# Fitting a nanobody to the helix and strand edge of an HMA domain

How can a protein grip a surface that is part greasy and part charged? On this target, an HMA domain-containing protein from Actinomycetes, the site combines a helix bearing a leucine and small polar residues, a proline-containing loop, and a strand edge with nearby acidic side chains. A binder must cover the nonpolar parts while leaving buried polar groups with partners. Every structure and binding outcome here comes from computation, and none from measurement.

Target sequence: MNKTFEVKGMTCGHCEGRVTSEILTIPGVTEVIASAEKANVIVESEVEISQESIELAVQRAGYSVVK

Starting nanobody (VHH): QVQLVESGGGLVQAGGSLRLSCAVSGRTDSVREVGWFRQAPGKEREFVATINLVSDLTLYADSVKGRFTISRDTAKNMVFLQMNSLKIEDTALYYCAVWTLRIRPSGSRRLDLDYWGQGTQVTVSS

The two are predicted to dock like this:
């Protein structure tokens, strides 16, 4: 599965790394590409990942998903 | 390289319990997630359970929720699958597998599922 989430507050490459690292802790996630330039994150997974799980991971990184 | 050794399989009556073990060794610094898969004769290999080693969060296939529990012993690099209330349809060859972290030159991060054990047989009889 491949899903894109809009993320506000990412302003640099370090922000991308924090978001990526948090999302990779969700079981079933296989690849993460965070882009501060596009203000989004692309998540690839083997199973359906809940919106809530993504929102919490992004929040732990210090940012927020745009609903 | 990562080496995986499963143990604990066997013959058990329906309703019984069995605990599988997976010993993970070798170059384990990049290992991030460990899971169990199973394959019955004539069926595709299917996901059973996984545990993320950074968060300790777990995920289960619907068919095993409430009956199987995945856990780990960090000190010994061991992952376990406790199987309770076993059913005949749980009969399969059970594999331990690991996802390892790869950081791409592009900056993306991915988990590669490249290492598998040889499998341990679980047979549930009536």
């Amino acid at each position: 599965m491949n899903k894109t989430f809009e993320v506000k507050g990412m302003t640099c490459g370090h922000c991308e790394g924090r978001v990526t690292s948090e999302i990779l802790t969700i079981p079933g996630v296989t690849e993460v590409i965070a882009s501060a330039e596009k203000a989004n994150v692309i998540v690839e997974s083997e199973v359906e990942i809940s919106q809530e799980s993504i929102e919490l991971a992004v929040q732990r990184a210090g940012y927020s998903v745009v609903k | 390289q990562v080496q995986l050794v499963e143990s604990g399989g066997g013959l058990v009556q329906a309703g019984g319990s069995l605990r599988l073990s997976c010993a993970v060794s070798g170059r384990t610094d990049s290992v991030r997630e460990v899971g169990w898969f199973r394959q019955a004769p004539g069926k595709e290999r299917e996901f059973v359970a996984t545990i993320n080693l950074v968060s300790d969060l777990t995920l289960y296939a619907d068919s095993v929720k409430g009956r199987f529990t995945i856990s780990r012993d960090t000190a010994k690099n061991m992952v376990f699958l406790q199987m309770n209330s076993l059913k005949i349809e749980d009969t399969a060859l059970y594999y331990c597998a690991v996802w390892t972290l790869r950081i791409r030159p592009s900056g993306s991060r991915r988990l590669d599922l490249d290492y598998w054990g040889q499998g341990t047989q679980v047979t549930v009889s009536s």

Residues are numbered sequentially along each chain, without an antibody numbering scheme.

In the starting design, the binder's CDR2 loop meets the end of the target helix and the loop beyond. Its N52 and S55 hydrogen-bond to the backbone of target L24 and T25, respectively, while its L57 and L59 rest on target P27. In CDR3, binder R109 and L111 form backbone hydrogen bonds with the target strand at V32 and T30. Each trial alters the current lead, initially this design, and is compared with it. All substitutions are in the binder.

## Trial 1: L59->F

It would seem that L59->F leaves predicted affinity for the target much lower. The CDR2 leucine packs against target P27 and V47, whereas the phenylalanine variant cannot be placed reliably on the target. Both side chains are hydrophobic, so the likely difficulty is shape: a broad, rigid ring may not fit where leucine does. The starting design remains the current lead.

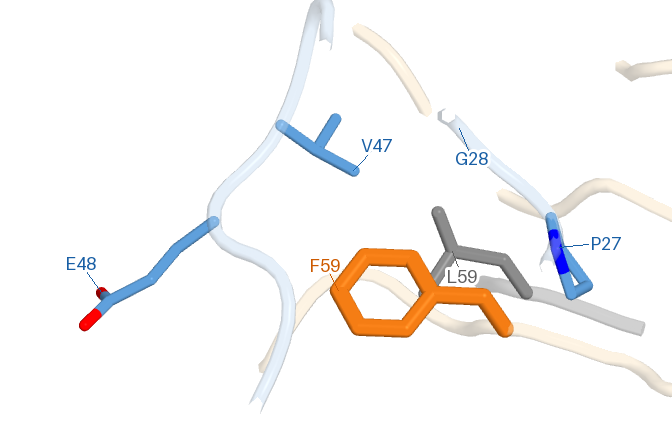
L59->F near target P27 and V47, with the old side chain in gray, the new one in orange and target residues in blue. The close-ups each come from a single predicted structure, whose polar contacts are dashed; a bond that most other predictions lack is treated as absent in the text.

## Trial 2: E33->D + L59->F

For the E33->D + L59->F variant, the predicted binding affinity declines. Binder E33, in CDR1, only grazes target P27 and G28, and aspartate keeps its charge on a shorter arm. The drop is smaller than with F59 alone, but no dependable complex emerges to show why. Neither substitution is kept.

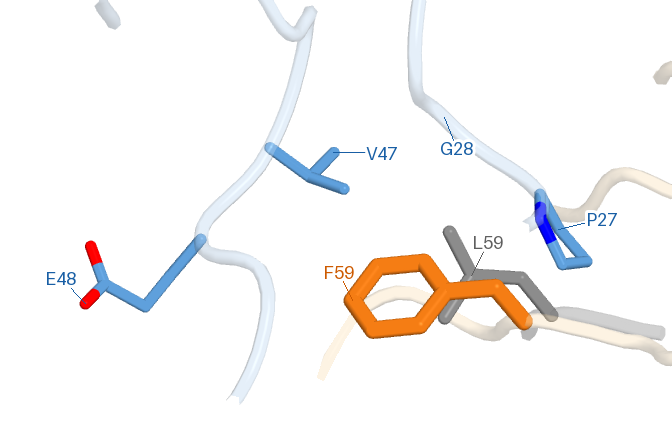
L59->F beside target P27, G28, V47 and E48.

## Trial 3: L57->H + L101->V

The thing to know about L57->H + L101->V is that the pair is predicted to weaken the interaction greatly. Binder L57 covers target P27, and L101, in CDR3, just reaches target L24. The variant's position on the target is uncertain. A polar histidine may cover proline poorly, and a shorter valine may withdraw support from CDR3, but the effects cannot be separated. The current lead stands.

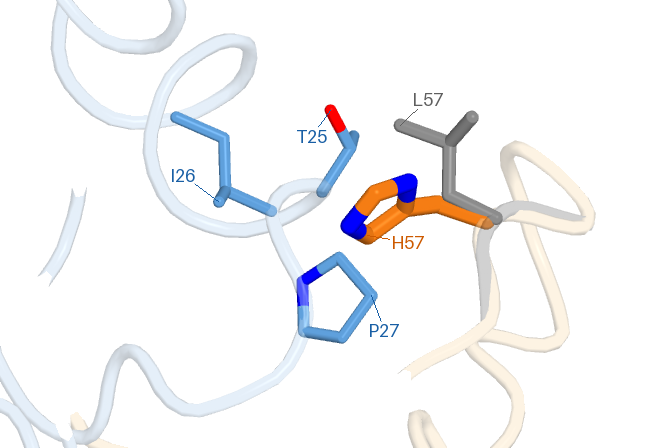
L57->H near target T25, I26 and P27, with the variant superimposed on the earlier design's pose.

## Trial 4: V54->R + R109->W

V54->R + R109->W makes predicted binding much stronger. In CDR3, R109 packs against target T20 and L24 and hydrogen-bonds to S21. Tryptophan gives up that side-chain bond but lies across G17, T20, S21 and L24 of the helix, preserving the backbone bond to V32. Since glycine has no side chain, target G17 plausibly leaves room for a large, flat ring.

In CDR2, V54 packs on target T25, while the new arginine only brushes S21 and T25. The contacts point toward the tryptophan, although the paired change cannot establish its share of the gain. Both substitutions enter the current lead.

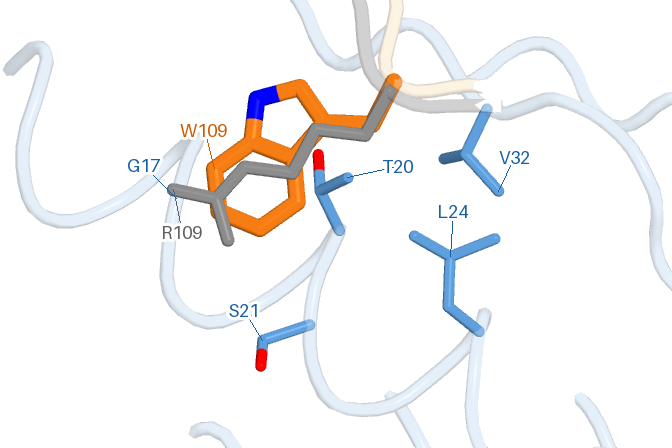
R109->W with target G17, T20, S21, L24 and V32.

## Trial 5: R54->S + S55->G

It would seem that R54->S + S55->G leaves modelled affinity far lower, with no well-defined bound arrangement. Binder R54 has little contact to lose, but S55 both packs against target T25 and hydrogen-bonds to its backbone. Glycine removes the hydroxyl and makes the loop more flexible, which could loosen CDR2, though the change at 54 may also contribute. Both are discarded.

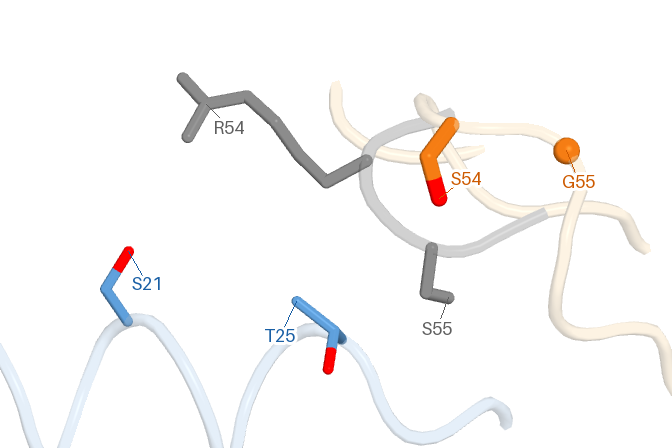
R54->S + S55->G near target S21 and T25, with the variant overlaid on the earlier design's pose.

## Trial 6: L59->I

For the L59->I variant, the computed affinity falls. Isoleucine still packs on target P27 but loses the contact with V47. It has the same atoms as leucine, with the branch closer to the backbone. Together with the phenylalanine result, this suggests that the spot selects for leucine's particular shape, and L59 stays.

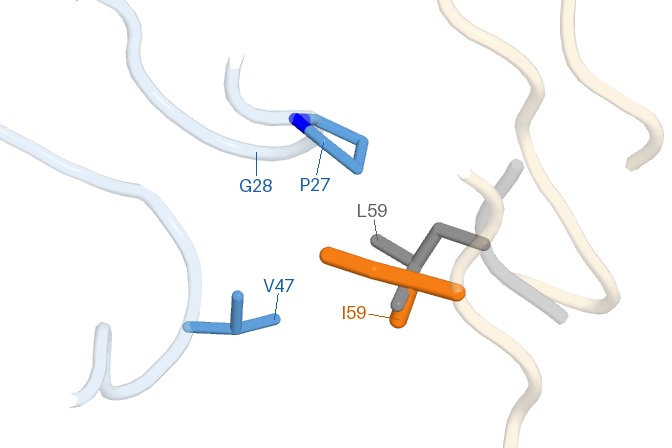
L59->I beside target P27, G28 and V47.

## Trial 7: L111->F

The thing to know about L111->F is that it sharply weakens the predicted interaction. This CDR3 leucine has two jobs: its side chain packs against target L24, and its backbone pairs with target T30. With phenylalanine, no convincing complex is found. A bulkier side chain may push the backbones apart, disturbing both contacts at once. The current lead keeps L111.

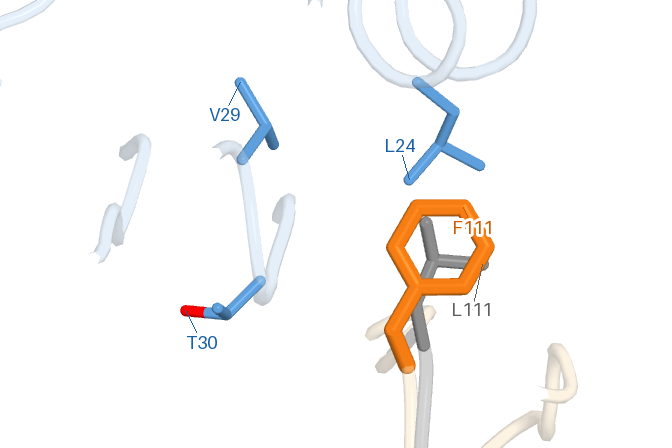
L111->F near target L24, V29 and T30.

## Trial 8: W99->R

W99->R makes binding stronger in the prediction. The tryptophan, at the start of CDR3, packs against target T30, and arginine exchanges that contact for a salt bridge with target E46. A long, positively charged side chain probably suits this acidic margin better than a bulky indole. R99 joins the current lead.

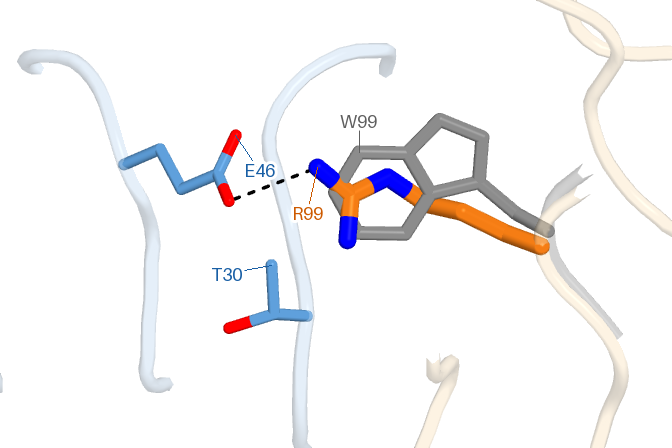
W99->R with target T30 and E46.

## Trial 9: T50->H + G107->R

It would seem that T50->H + G107->R leaves expected affinity much lower. In CDR2, T50 grazes target P27, and histidine makes only faint contact with P27 and G28. In CDR3, G107 skims target V32, while arginine forms a salt bridge to E16. Meanwhile, binder L59 loses its packing on target V47, as happened with isoleucine at 59. Histidine may crowd CDR2, or CDR3 may need the flexibility of glycine. The new salt bridge does not compensate, and the pair is dropped.

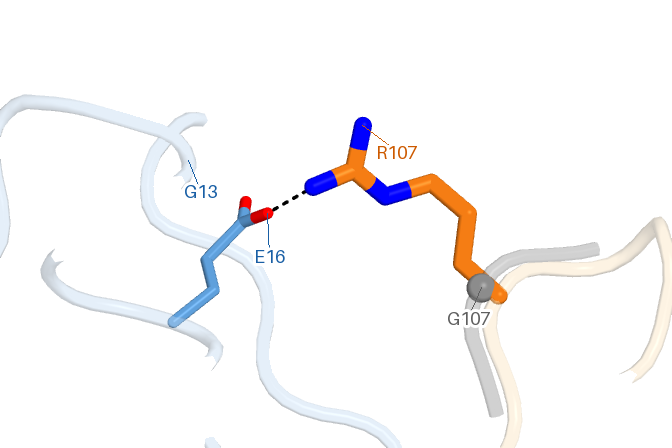
G107->R near target G13 and E16.

## Trial 10: T50->Y + L57->I

For the T50->Y + L57->I variant, the predicted affinity declines steeply. Tyrosine replaces a slight contact with target P27 by a hydrogen bond to E46, and isoleucine packs on P27 as leucine did. These contacts do not explain the loss. A ring at binder position 50 features in this decline and the previous one, hinting at limited room, but each time there is a second substitution. The current lead is unchanged.

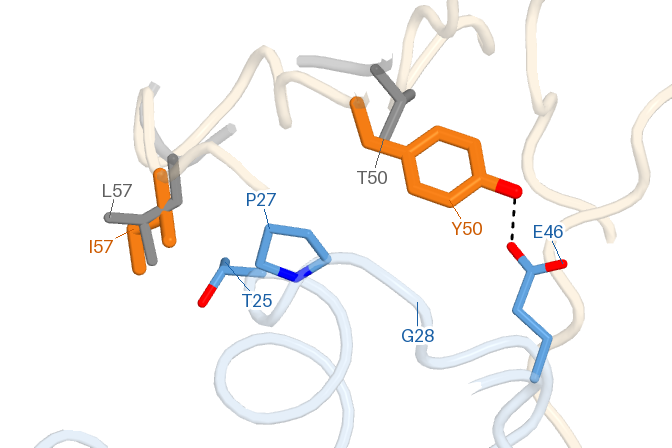
T50->Y + L57->I among target T25, P27, G28 and E46.

## Trial 11: R110->K + L111->D

The thing to know about R110->K + L111->D is that the pair severely weakens the modelled interaction, leaving the binder without a settled placement. In the current lead, R110 packs against target E31, and lysine preserves its positive charge. Aspartate is the more drastic change, putting a carboxylate where L111 meets the nonpolar target L24. The cost of burying that charge is a likely cause, though lysine is not tested alone. Neither is retained.

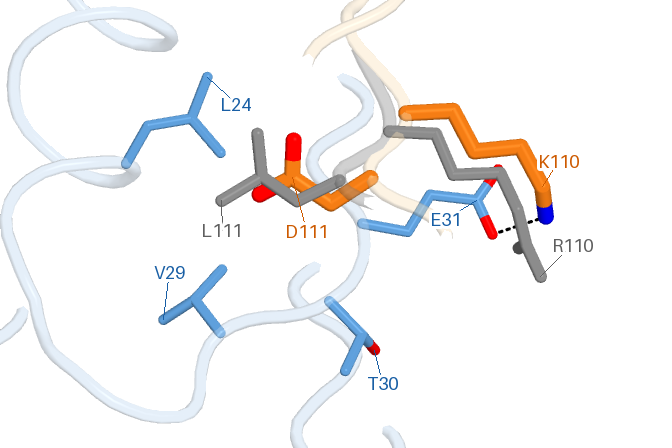
R110->K + L111->D near target L24, V29, T30 and E31.

## Trial 12: W109->L

W109->L makes computed binding much weaker. Leucine keeps the backbone bond to target V32 and the packing on T20 and L24, but no longer covers G17 or S21. This single substitution shows that hydrophobicity alone is insufficient here. The breadth of the indole against the helix appears to matter, and W109 stays.

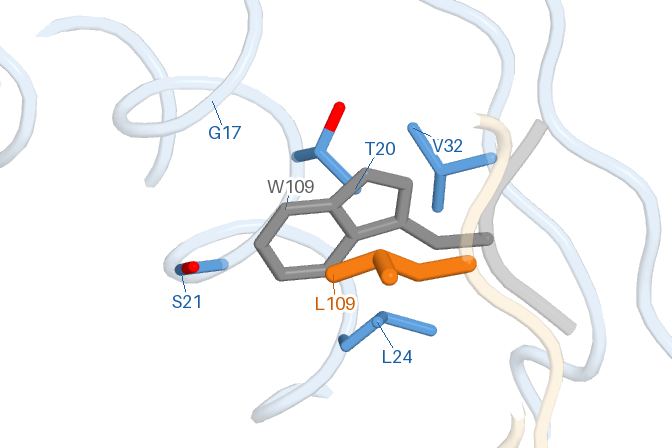
W109->L with target G17, T20, S21, L24 and V32.

## Trial 13: R104->L + S108->A

It would seem that R104->L + S108->A leaves predicted affinity higher. Both CDR3 substitutions give up a polar interaction with target E31. R104 forms a salt bridge where leucine makes only glancing contact, and S108 donates a hydrogen bond that alanine cannot, although A108 still packs on E31 and I33.

No new contact accounts for the gain. Exposed polar bonds compete with water and may be worth little, so alanine could keep the useful packing at a lower cost of desolvation. The individual contributions are unknown, and both substitutions pass into the current lead.

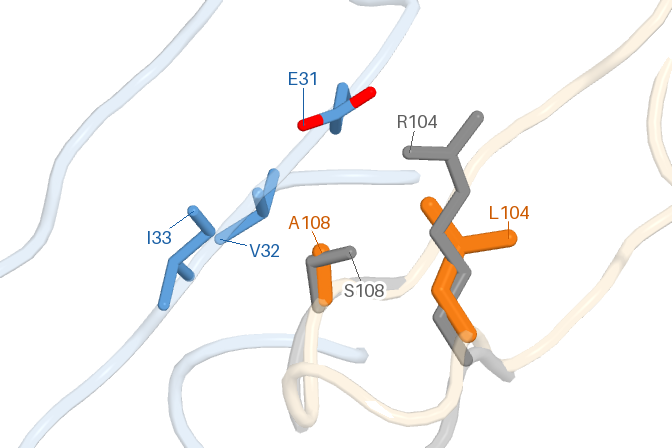
R104->L + S108->A beside target E31, V32 and I33.

## Trial 14: S55->D + L104->Y

For the S55->D + L104->Y variant, the expected affinity drops markedly. Aspartate loses the serine's hydrogen bond to the backbone of target T25 and hardly touches that residue. Tyrosine at 104 loses leucine's faint contact with target E31.

The CDR2 contacts also rearrange. Binder N52 shifts its hydrogen bond from the backbone of target L24 to that of T25, while binder R54 gains packing on T25 and a salt bridge to target E22. A charged aspartate cannot donate a hydrogen bond to a carbonyl as serine can, which may drive the shift. The variant is set aside.

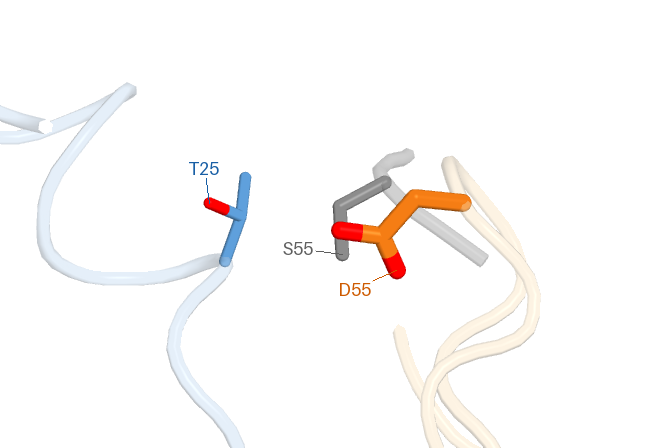
S55->D next to target T25.

## Trial 15: T50->I + R99->Y

The thing to know about T50->I + R99->Y is that the pair leaves the predicted interaction about the same. Isoleucine makes no persistent target contact, where threonine grazed P27. Tyrosine gives up the salt bridge to target E46 and only brushes it. Either that bridge is dispensable, so that the earlier gain owed something to removing W99, or the two substitutions offset each other. The current lead keeps T50 and R99.

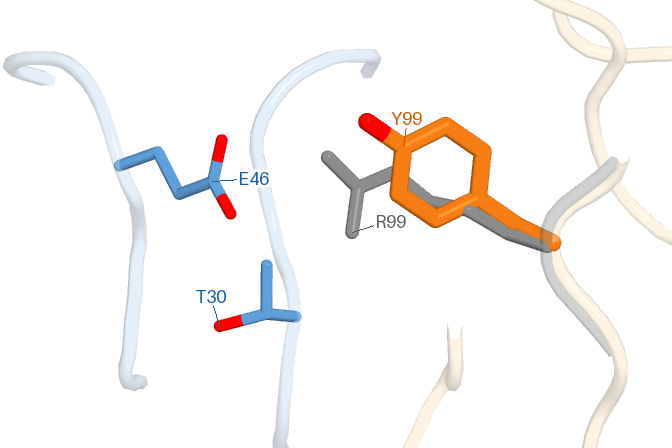
R99->Y near target T30 and E46.

## Trial 16: L104->Y

L104->Y makes predicted binding essentially no different, and it is not adopted. Leucine scarcely reaches target E31, and tyrosine has no lasting target contact. Elsewhere, binder R110 gains a salt bridge to target E31, while W109 loses its packing on target S21. Because Y104 is tolerated alone, the large loss in trial 14 most likely comes from S55->D.

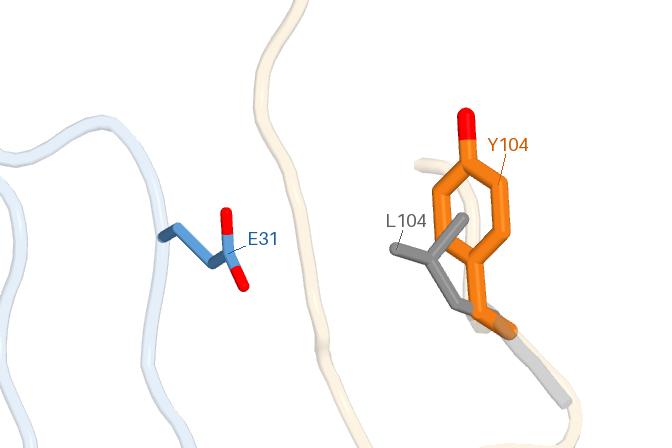
L104->Y near target E31.

## The resulting design

The best design is that of trial 13, carrying V54->R + W99->R + R104->L + S108->A + R109->W. Its interface is modelled with confidence, and its predicted binding is much stronger than that of the starting nanobody.

Final sequence: QVQLVESGGGLVQAGGSLRLSCAVSGRTDSVREVGWFRQAPGKEREFVATINLRSDLTLYADSVKGRFTISRDTAKNMVFLQMNSLKIEDTALYYCAVRTLRILPSGAWRLDLDYWGQGTQVTVSS

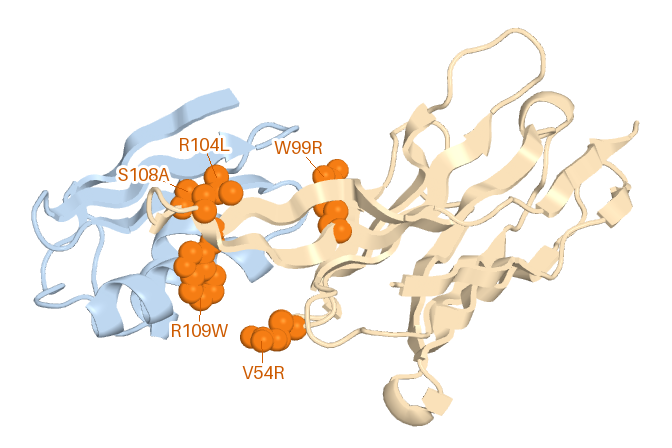
The whole final complex, with the target in pale blue, the binder in pale orange and side chains that differ from the start as orange spheres.

## What this target wants from a binder

The predictions favor a CDR3 whose backbone pairs with the target strand at T30 and V32 while its side chains cover the neighboring helix. Binder position 109 is best served by a broad tryptophan over target T20, S21 and L24, and position 111 by leucine against L24. Between them, binder R110 packs on target E31.

In CDR2, the favored arrangement has binder N52 and S55 hydrogen-bonding to the backbone of target L24 and T25, with leucines at 57 and 59 over P27. Leucine at 59 also reaches target V47, and the small, neutral serine at 55 appears hard to replace.

The margins look more permissive. Arginine at binder position 99, facing target E46, is preferred to tryptophan, though its salt bridge may not be essential. Alanine at 108 together with leucine at 104 suits the region around target E31, and 104 also accepts tyrosine.

The predictions argue against phenylalanine at binder positions 59 or 111, isoleucine at 59, leucine at 109 and aspartate at 55. Paired substitutions also cast doubt on rings at 50, glycine at 55, histidine or isoleucine at 57, arginine at 107 and aspartate at 111. On this surface, close fit and backbone hydrogen bonding are better guides to predicted affinity than added salt bridges.